# Side-chain substitutions in a minibinder against toxin YhaV

The starting design is a helical minibinder of 78 residues, modelled against a surface of helices, strands and loops on the toxin YhaV from Pseudomonadota. Structures and outcomes alike are computed rather than measured, with each effect drawn from a comparison of predicted interfaces.

Target sequence: MRRSRMTDIVINGWRLFLHPLFIAQFEDMMREVATARAKQPQDYKKKRCTKLLAATRKVAFELIPNDPTAAIFRQGSTLGDAYKHWFRAKFVQQYRLFFRYDLKSKIIILVWVNDEDTKRAYESSTDAYAVFRSMLQNGNPPDNWDSLFEAAQTATQEFPHASAMSDV

Starting design: GLEFLRETAEDLFNLGKELGVVDDDTYANYEALKGVVNSDASEAEKRAALYRFMFLMLWDLGVDVEAAEAFLEEVFSQ

The binder's Asp23, Asp25 and Asp60 form salt bridges with a basic patch made by target Arg88, Lys90 and Arg96. Its third helix lies across a largely nonpolar surface that includes target Ile72, Phe91 and Val92, while its fourth meets the target helix bearing Ala54, Ala55 and Lys58. Each mutant is made from the best design so far and compared with it.

## 1. p.Thr26Tyr

Tyrosine replaces Thr26, which hydrogen-bonds to target Lys90 from the binder's second helix. The modelled interface deteriorates, and threonine stays. The mutant cannot be placed reliably on the target; the ring is probably too long to reproduce threonine's hydrogen bond.

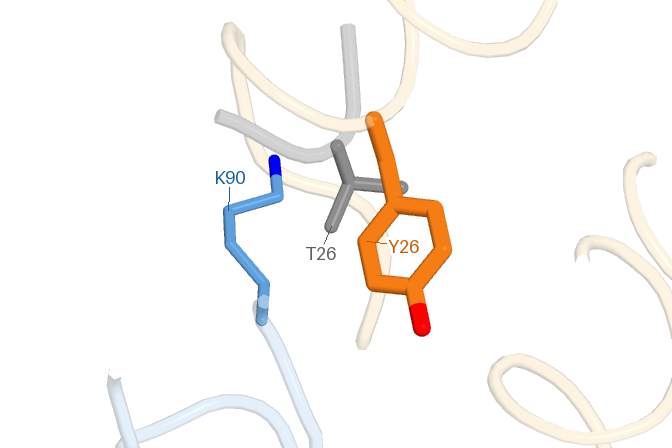
The site of p.Thr26Tyr, with the old side chain in gray, the new one in orange and target Lys90 in blue. Throughout, dashed lines are the polar contacts of just the one model drawn; the discussion ignores those that don't recur across predictions.

## 2. p.Asp23Asn

Asp23, a binder loop residue that forms salt bridges with target Lys90 and Arg96, becomes asparagine. The result is a poorer modelled interface, with no dependable pose. Asparagine keeps aspartate's shape but is neutral, which suggests that the charge matters here.

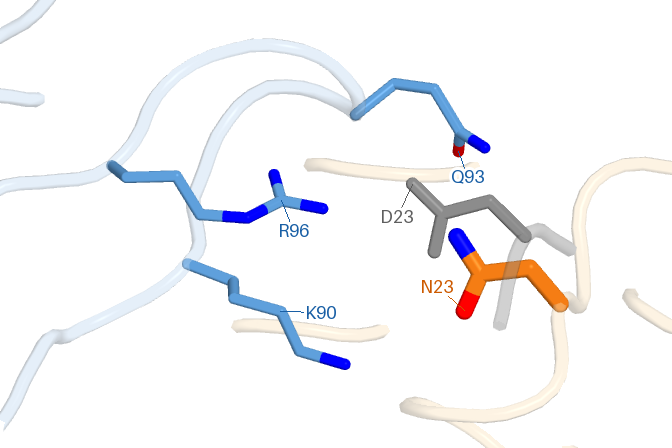
The substitution p.Asp23Asn beside target Lys90, Gln93 and Arg96.

## 3. p.Leu19Arg

In the binder's first helix, arginine replaces Leu19, which has no persistent contact with the target. The modelled interface improves greatly, making this the best design so far. Arg19 has no lasting target partner either, so the contacts do not explain the gain.

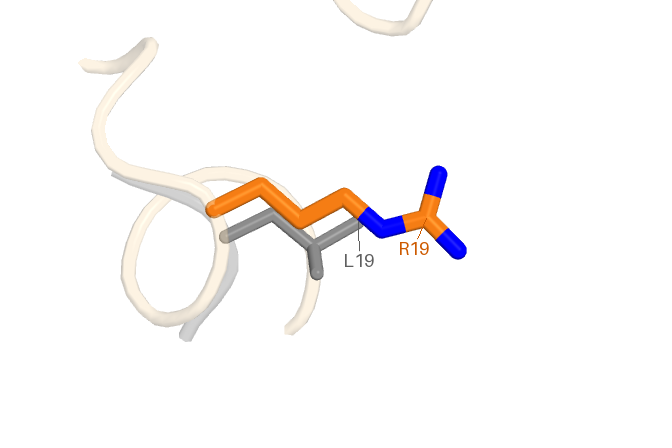
The site of p.Leu19Arg, with no target residue near enough to draw.

## 4. p.Leu33Ala

Leu33, in the binder's second helix and also without a stable target contact, is shortened to alanine. The modelled interface improves, and the substitution is carried forward with p.Leu19Arg. Ala33 does not engage the target, but binder Asp25 recovers packing against target Arg96. A smaller side chain may let the helix settle differently.

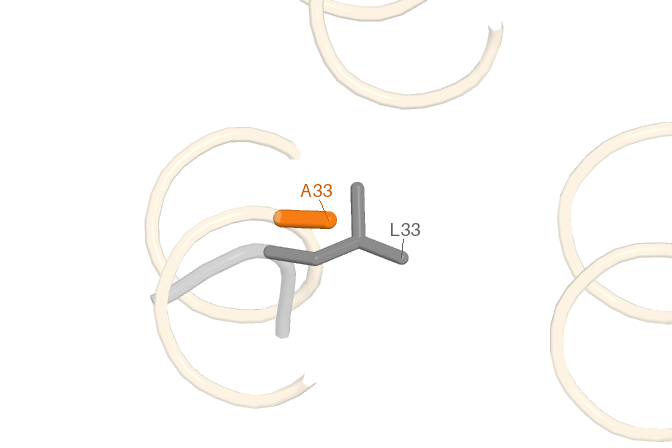
The site of p.Leu33Ala, with no target residue within drawing range.

## 5. p.Phe53Val

Valine takes the place of Phe53, which only grazes target Ile72 from the binder's third helix. A sharp deterioration of the modelled interface follows, and the binder's placement becomes uncertain. So slight a contact hardly accounts for this; the ring may instead support the binder's own fold.

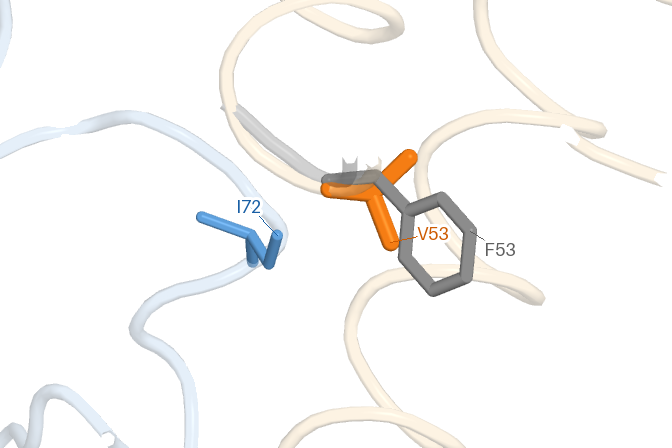
The p.Phe53Val mutant laid onto the earlier design's pose, near target Ile72.

## 6. p.Glu69Arg

Glu69, in the binder's fourth helix, packs against target Lys58 and forms a salt bridge with it, but also lies near the like-charged target Glu62. With arginine here, the modelled interface deteriorates severely. No trustworthy pose emerges. Losing the attraction to Lys58 probably outweighs any relief near Glu62.

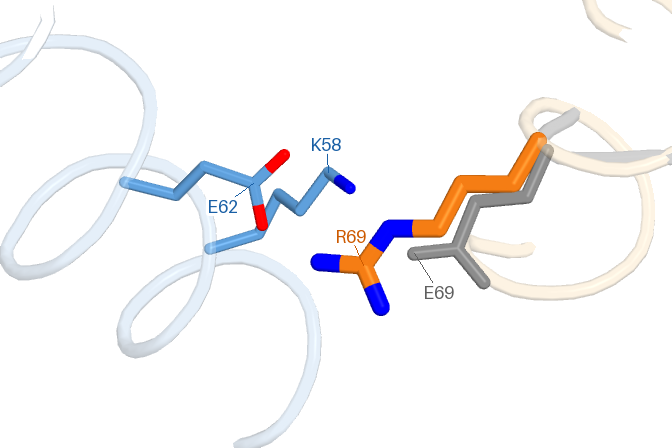
The p.Glu69Arg mutant overlaid on the earlier design's pose, with target Lys58 and Glu62.

## 7. p.Arg52Asp

Aspartate replaces Arg52 of the binder's third helix, which hydrogen-bonds to target Asn66 and rests against Ala70, Ile72 and Phe73. The modelled interface becomes far worse, leaving the pose unresolved. A short, negative side chain is plausibly ill suited to a partly nonpolar site near target Asp67.

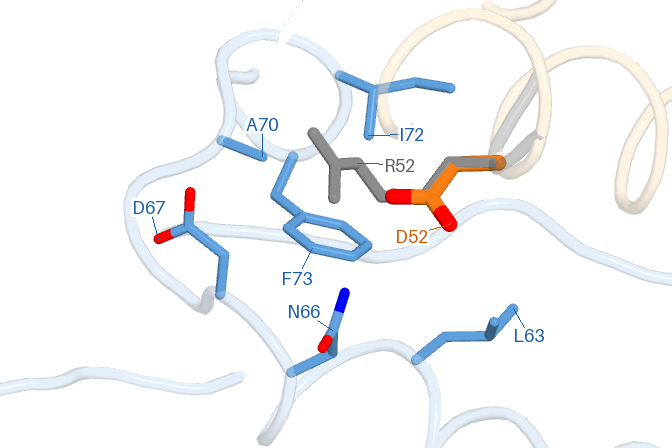
The substitution p.Arg52Asp among target Leu63, Asn66, Asp67, Ala70, Ile72 and Phe73.

## 8. p.Val65Leu

Val65, which meets target Ala54 and Ala55 from the binder's fourth helix, is enlarged to leucine. The modelled interface holds about level, so valine is retained. Leu65 touches target Lys58 instead, while binder Glu69 loses its packing on that lysine and binder Trp59 loses target Leu63. The extra bulk seems merely to rearrange contacts.

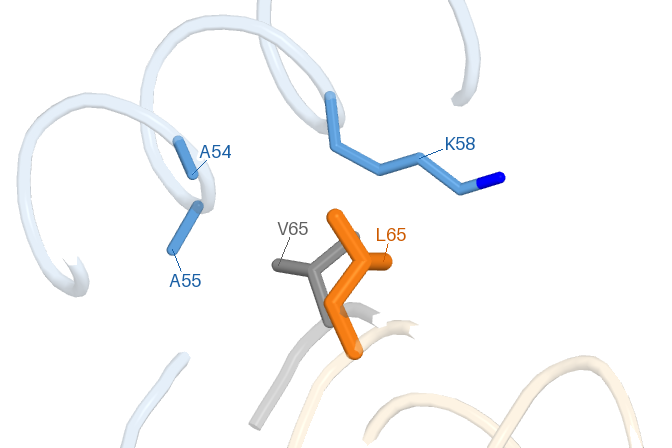
The substitution p.Val65Leu facing target Ala54, Ala55 and Lys58.

## 9. p.Val21Gly

Glycine replaces Val21, a binder loop residue that leans on target Gln93. The modelled interface deteriorates markedly, and no reliable pose remains. Removing the side chain may both forfeit that contact and loosen the loop that presents binder Asp23.

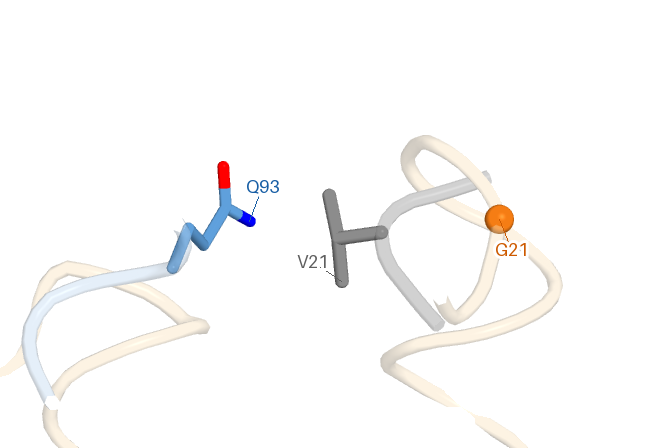
The substitution p.Val21Gly next to target Gln93.

## 10. p.Ala32Gly

Ala32, which touches target Ala71 from the binder's second helix, becomes glycine. This causes a large deterioration in the modelled interface. Gly32 keeps no consistent target contact, and glycine's low helix propensity probably compounds the loss of the methyl group.

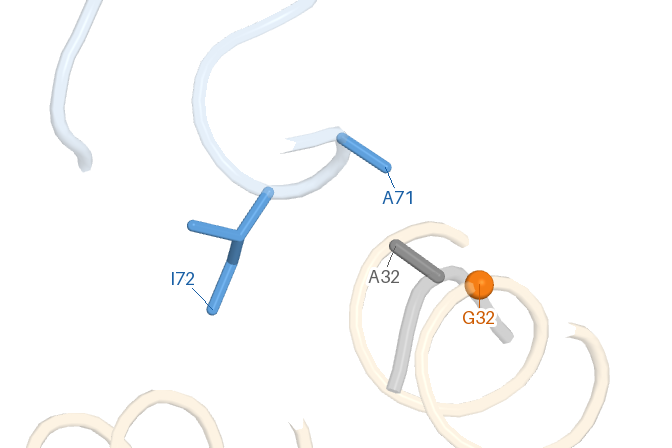
The substitution p.Ala32Gly near target Ala71 and Ile72.

## 11. p.Glu69Gln

Binder Glu69, the salt-bridge partner of target Lys58, is now exchanged for neutral glutamine. The modelled interface deteriorates steeply, with no well-defined pose. Since a similarly sized amide fares badly, as arginine does, the negative charge appears to be what this position needs.

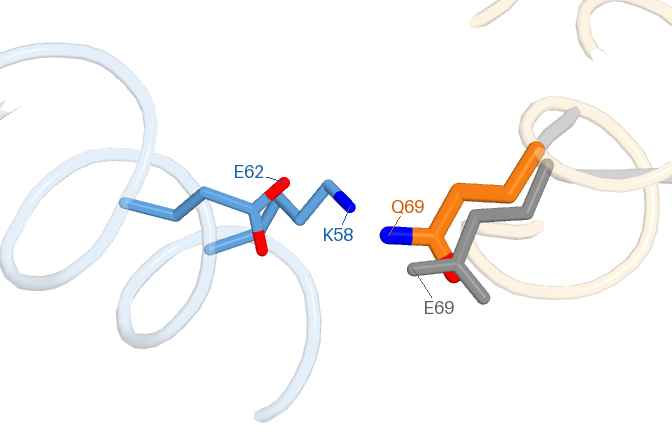
The p.Glu69Gln mutant superimposed on the earlier design's pose, with target Lys58 and Glu62.

## 12. p.Trp59Leu

Leucine replaces Trp59 of the binder's third helix, whose rings span target Ala55, Lys58, Val59, Leu63, Phe91 and Val92. The modelled interface improves, and this mutant becomes the best design so far. Leu59 retains only Val92, but binder Arg52 and Leu56 now reach target Leu63, and Leu56 also gains target Phe91. The smaller residue may allow its neighbours to sit closer to the target.

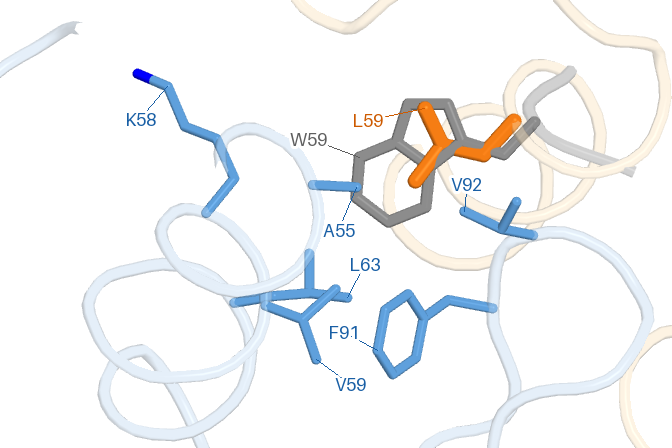
The substitution p.Trp59Leu amid target Ala55, Lys58, Val59, Leu63, Phe91 and Val92.

## 13. p.Asp60Pro

Asp60, in the binder's third helix, forms a salt bridge with target Lys90 and hydrogen bonds with the backbone of Val92 and Gln93; its own backbone also bonds to Gln93. On substitution by proline, the modelled interface deteriorates greatly. Pro60 keeps only the packing against Gln93, and binder Arg52 loses target Leu63, although binder Asp25 gains packing on target Arg88. Proline lacks both a carboxylate and a backbone amide hydrogen, which likely explains the loss.

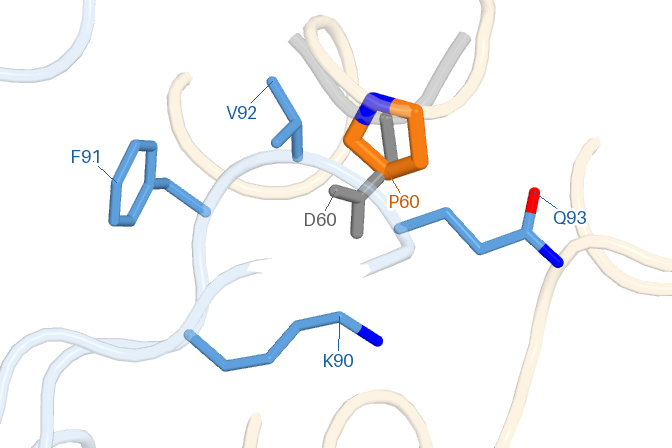
The substitution p.Asp60Pro beside target Lys90, Phe91, Val92 and Gln93.

## 14. p.Val65Ile

Binder Val65, by now touching target Ala54, Ala55 and Lys58, becomes isoleucine. The modelled interface is essentially no better or worse, and valine stays. Ile65 keeps the same partners, but packing is lost between binder Arg52, Leu56 and Glu69 and target Leu63, Ile72 and Lys58, respectively. As with leucine, added size appears to bring no benefit.

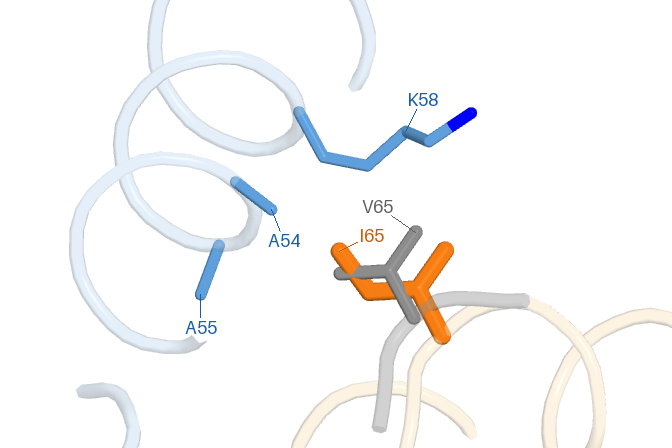
The substitution p.Val65Ile against target Ala54, Ala55 and Lys58.

## 15. p.Phe55Val

Valine replaces Phe55, which lies against target Lys58 and Leu63 from the binder's third helix. There is little net change in the modelled interface, and the substitution is not kept. Val55 touches only Leu63. Binder Tyr51 gains a hydrogen bond to target Lys58, and binder Leu59 shifts from target Val92 to Ala55, perhaps offsetting packing lost by binder Arg52 and Leu56.

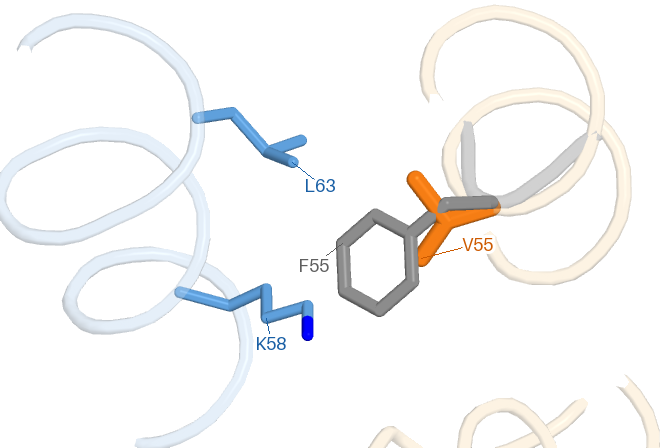
The substitution p.Phe55Val near target Lys58 and Leu63.

## 16. p.Arg52Thr

Threonine replaces binder Arg52, which now contacts target Leu63, Ala70 and Ile72, hydrogen-bonds to Asn66 and forms a salt bridge with Asp67. The modelled interface fares about the same, so arginine remains. Thr52 touches only Ile72, which binder Phe53 also picks up; binder Leu59 trades target Val92 for Ala55, and binder Leu56 loses target Phe91. Arginine's polar contacts thus seem dispensable, pointing to negative charge as aspartate's liability here.

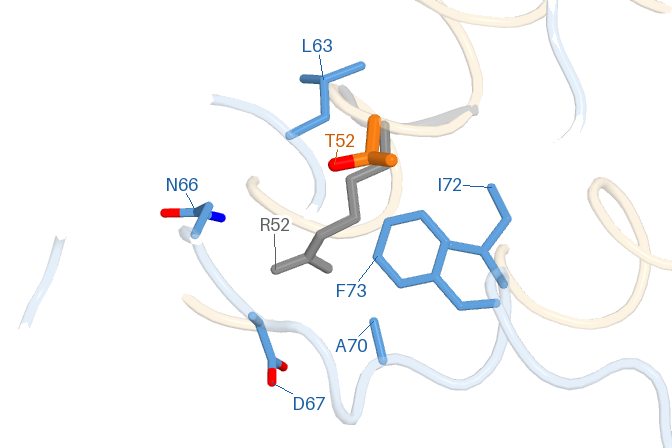
The substitution p.Arg52Thr among target Leu63, Asn66, Asp67, Ala70, Ile72 and Phe73.

## The final design and the target's preferences

The best design overall is p.Leu19Arg + p.Leu33Ala + p.Trp59Leu, whose modelled interface is confidently predicted and greatly improved over the start.

Final sequence: GLEFLRETAEDLFNLGKERGVVDDDTYANYEAAKGVVNSDASEAEKRAALYRFMFLMLLDLGVDVEAAEAFLEEVFSQ

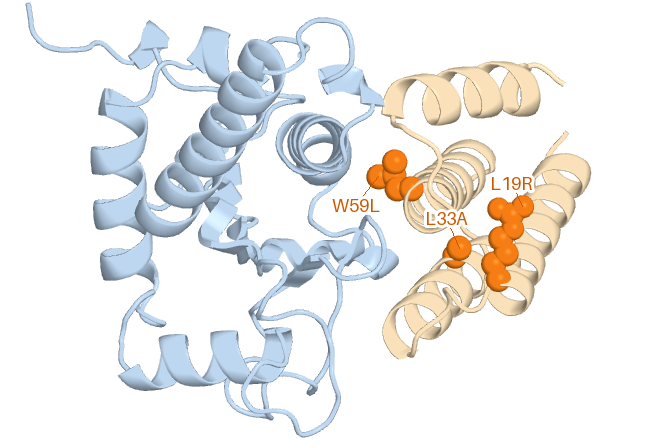
The whole final complex, with the target pale blue, the binder pale orange and the side chains that differ from the start as orange spheres.

The predictions favor a binder that meets YhaV's basic residues with carboxylates: Asp23 at target Lys90 and Arg96, Asp60 at target Lys90, and Glu69 at target Lys58. Binder Asp25 and Asn29 join this polar network, though neither is varied, and threonine is preferred to tyrosine at position 26. The small nonpolar contacts of binder Val21 and Ala32 are worth keeping, as is the ring of Phe53.

Across the target's nonpolar surface, more bulk is not necessarily better. Beside binder Leu56, leucine is favored over tryptophan at position 59, and valine suffices at 55 and 65. Away from direct contact, the predictions prefer arginine at 19 and alanine at 33 to leucine. They disfavor neutralizing binder positions 23 or 69, reversing the charge at 52 or 69, glycine at 21 or 32, and proline at 60.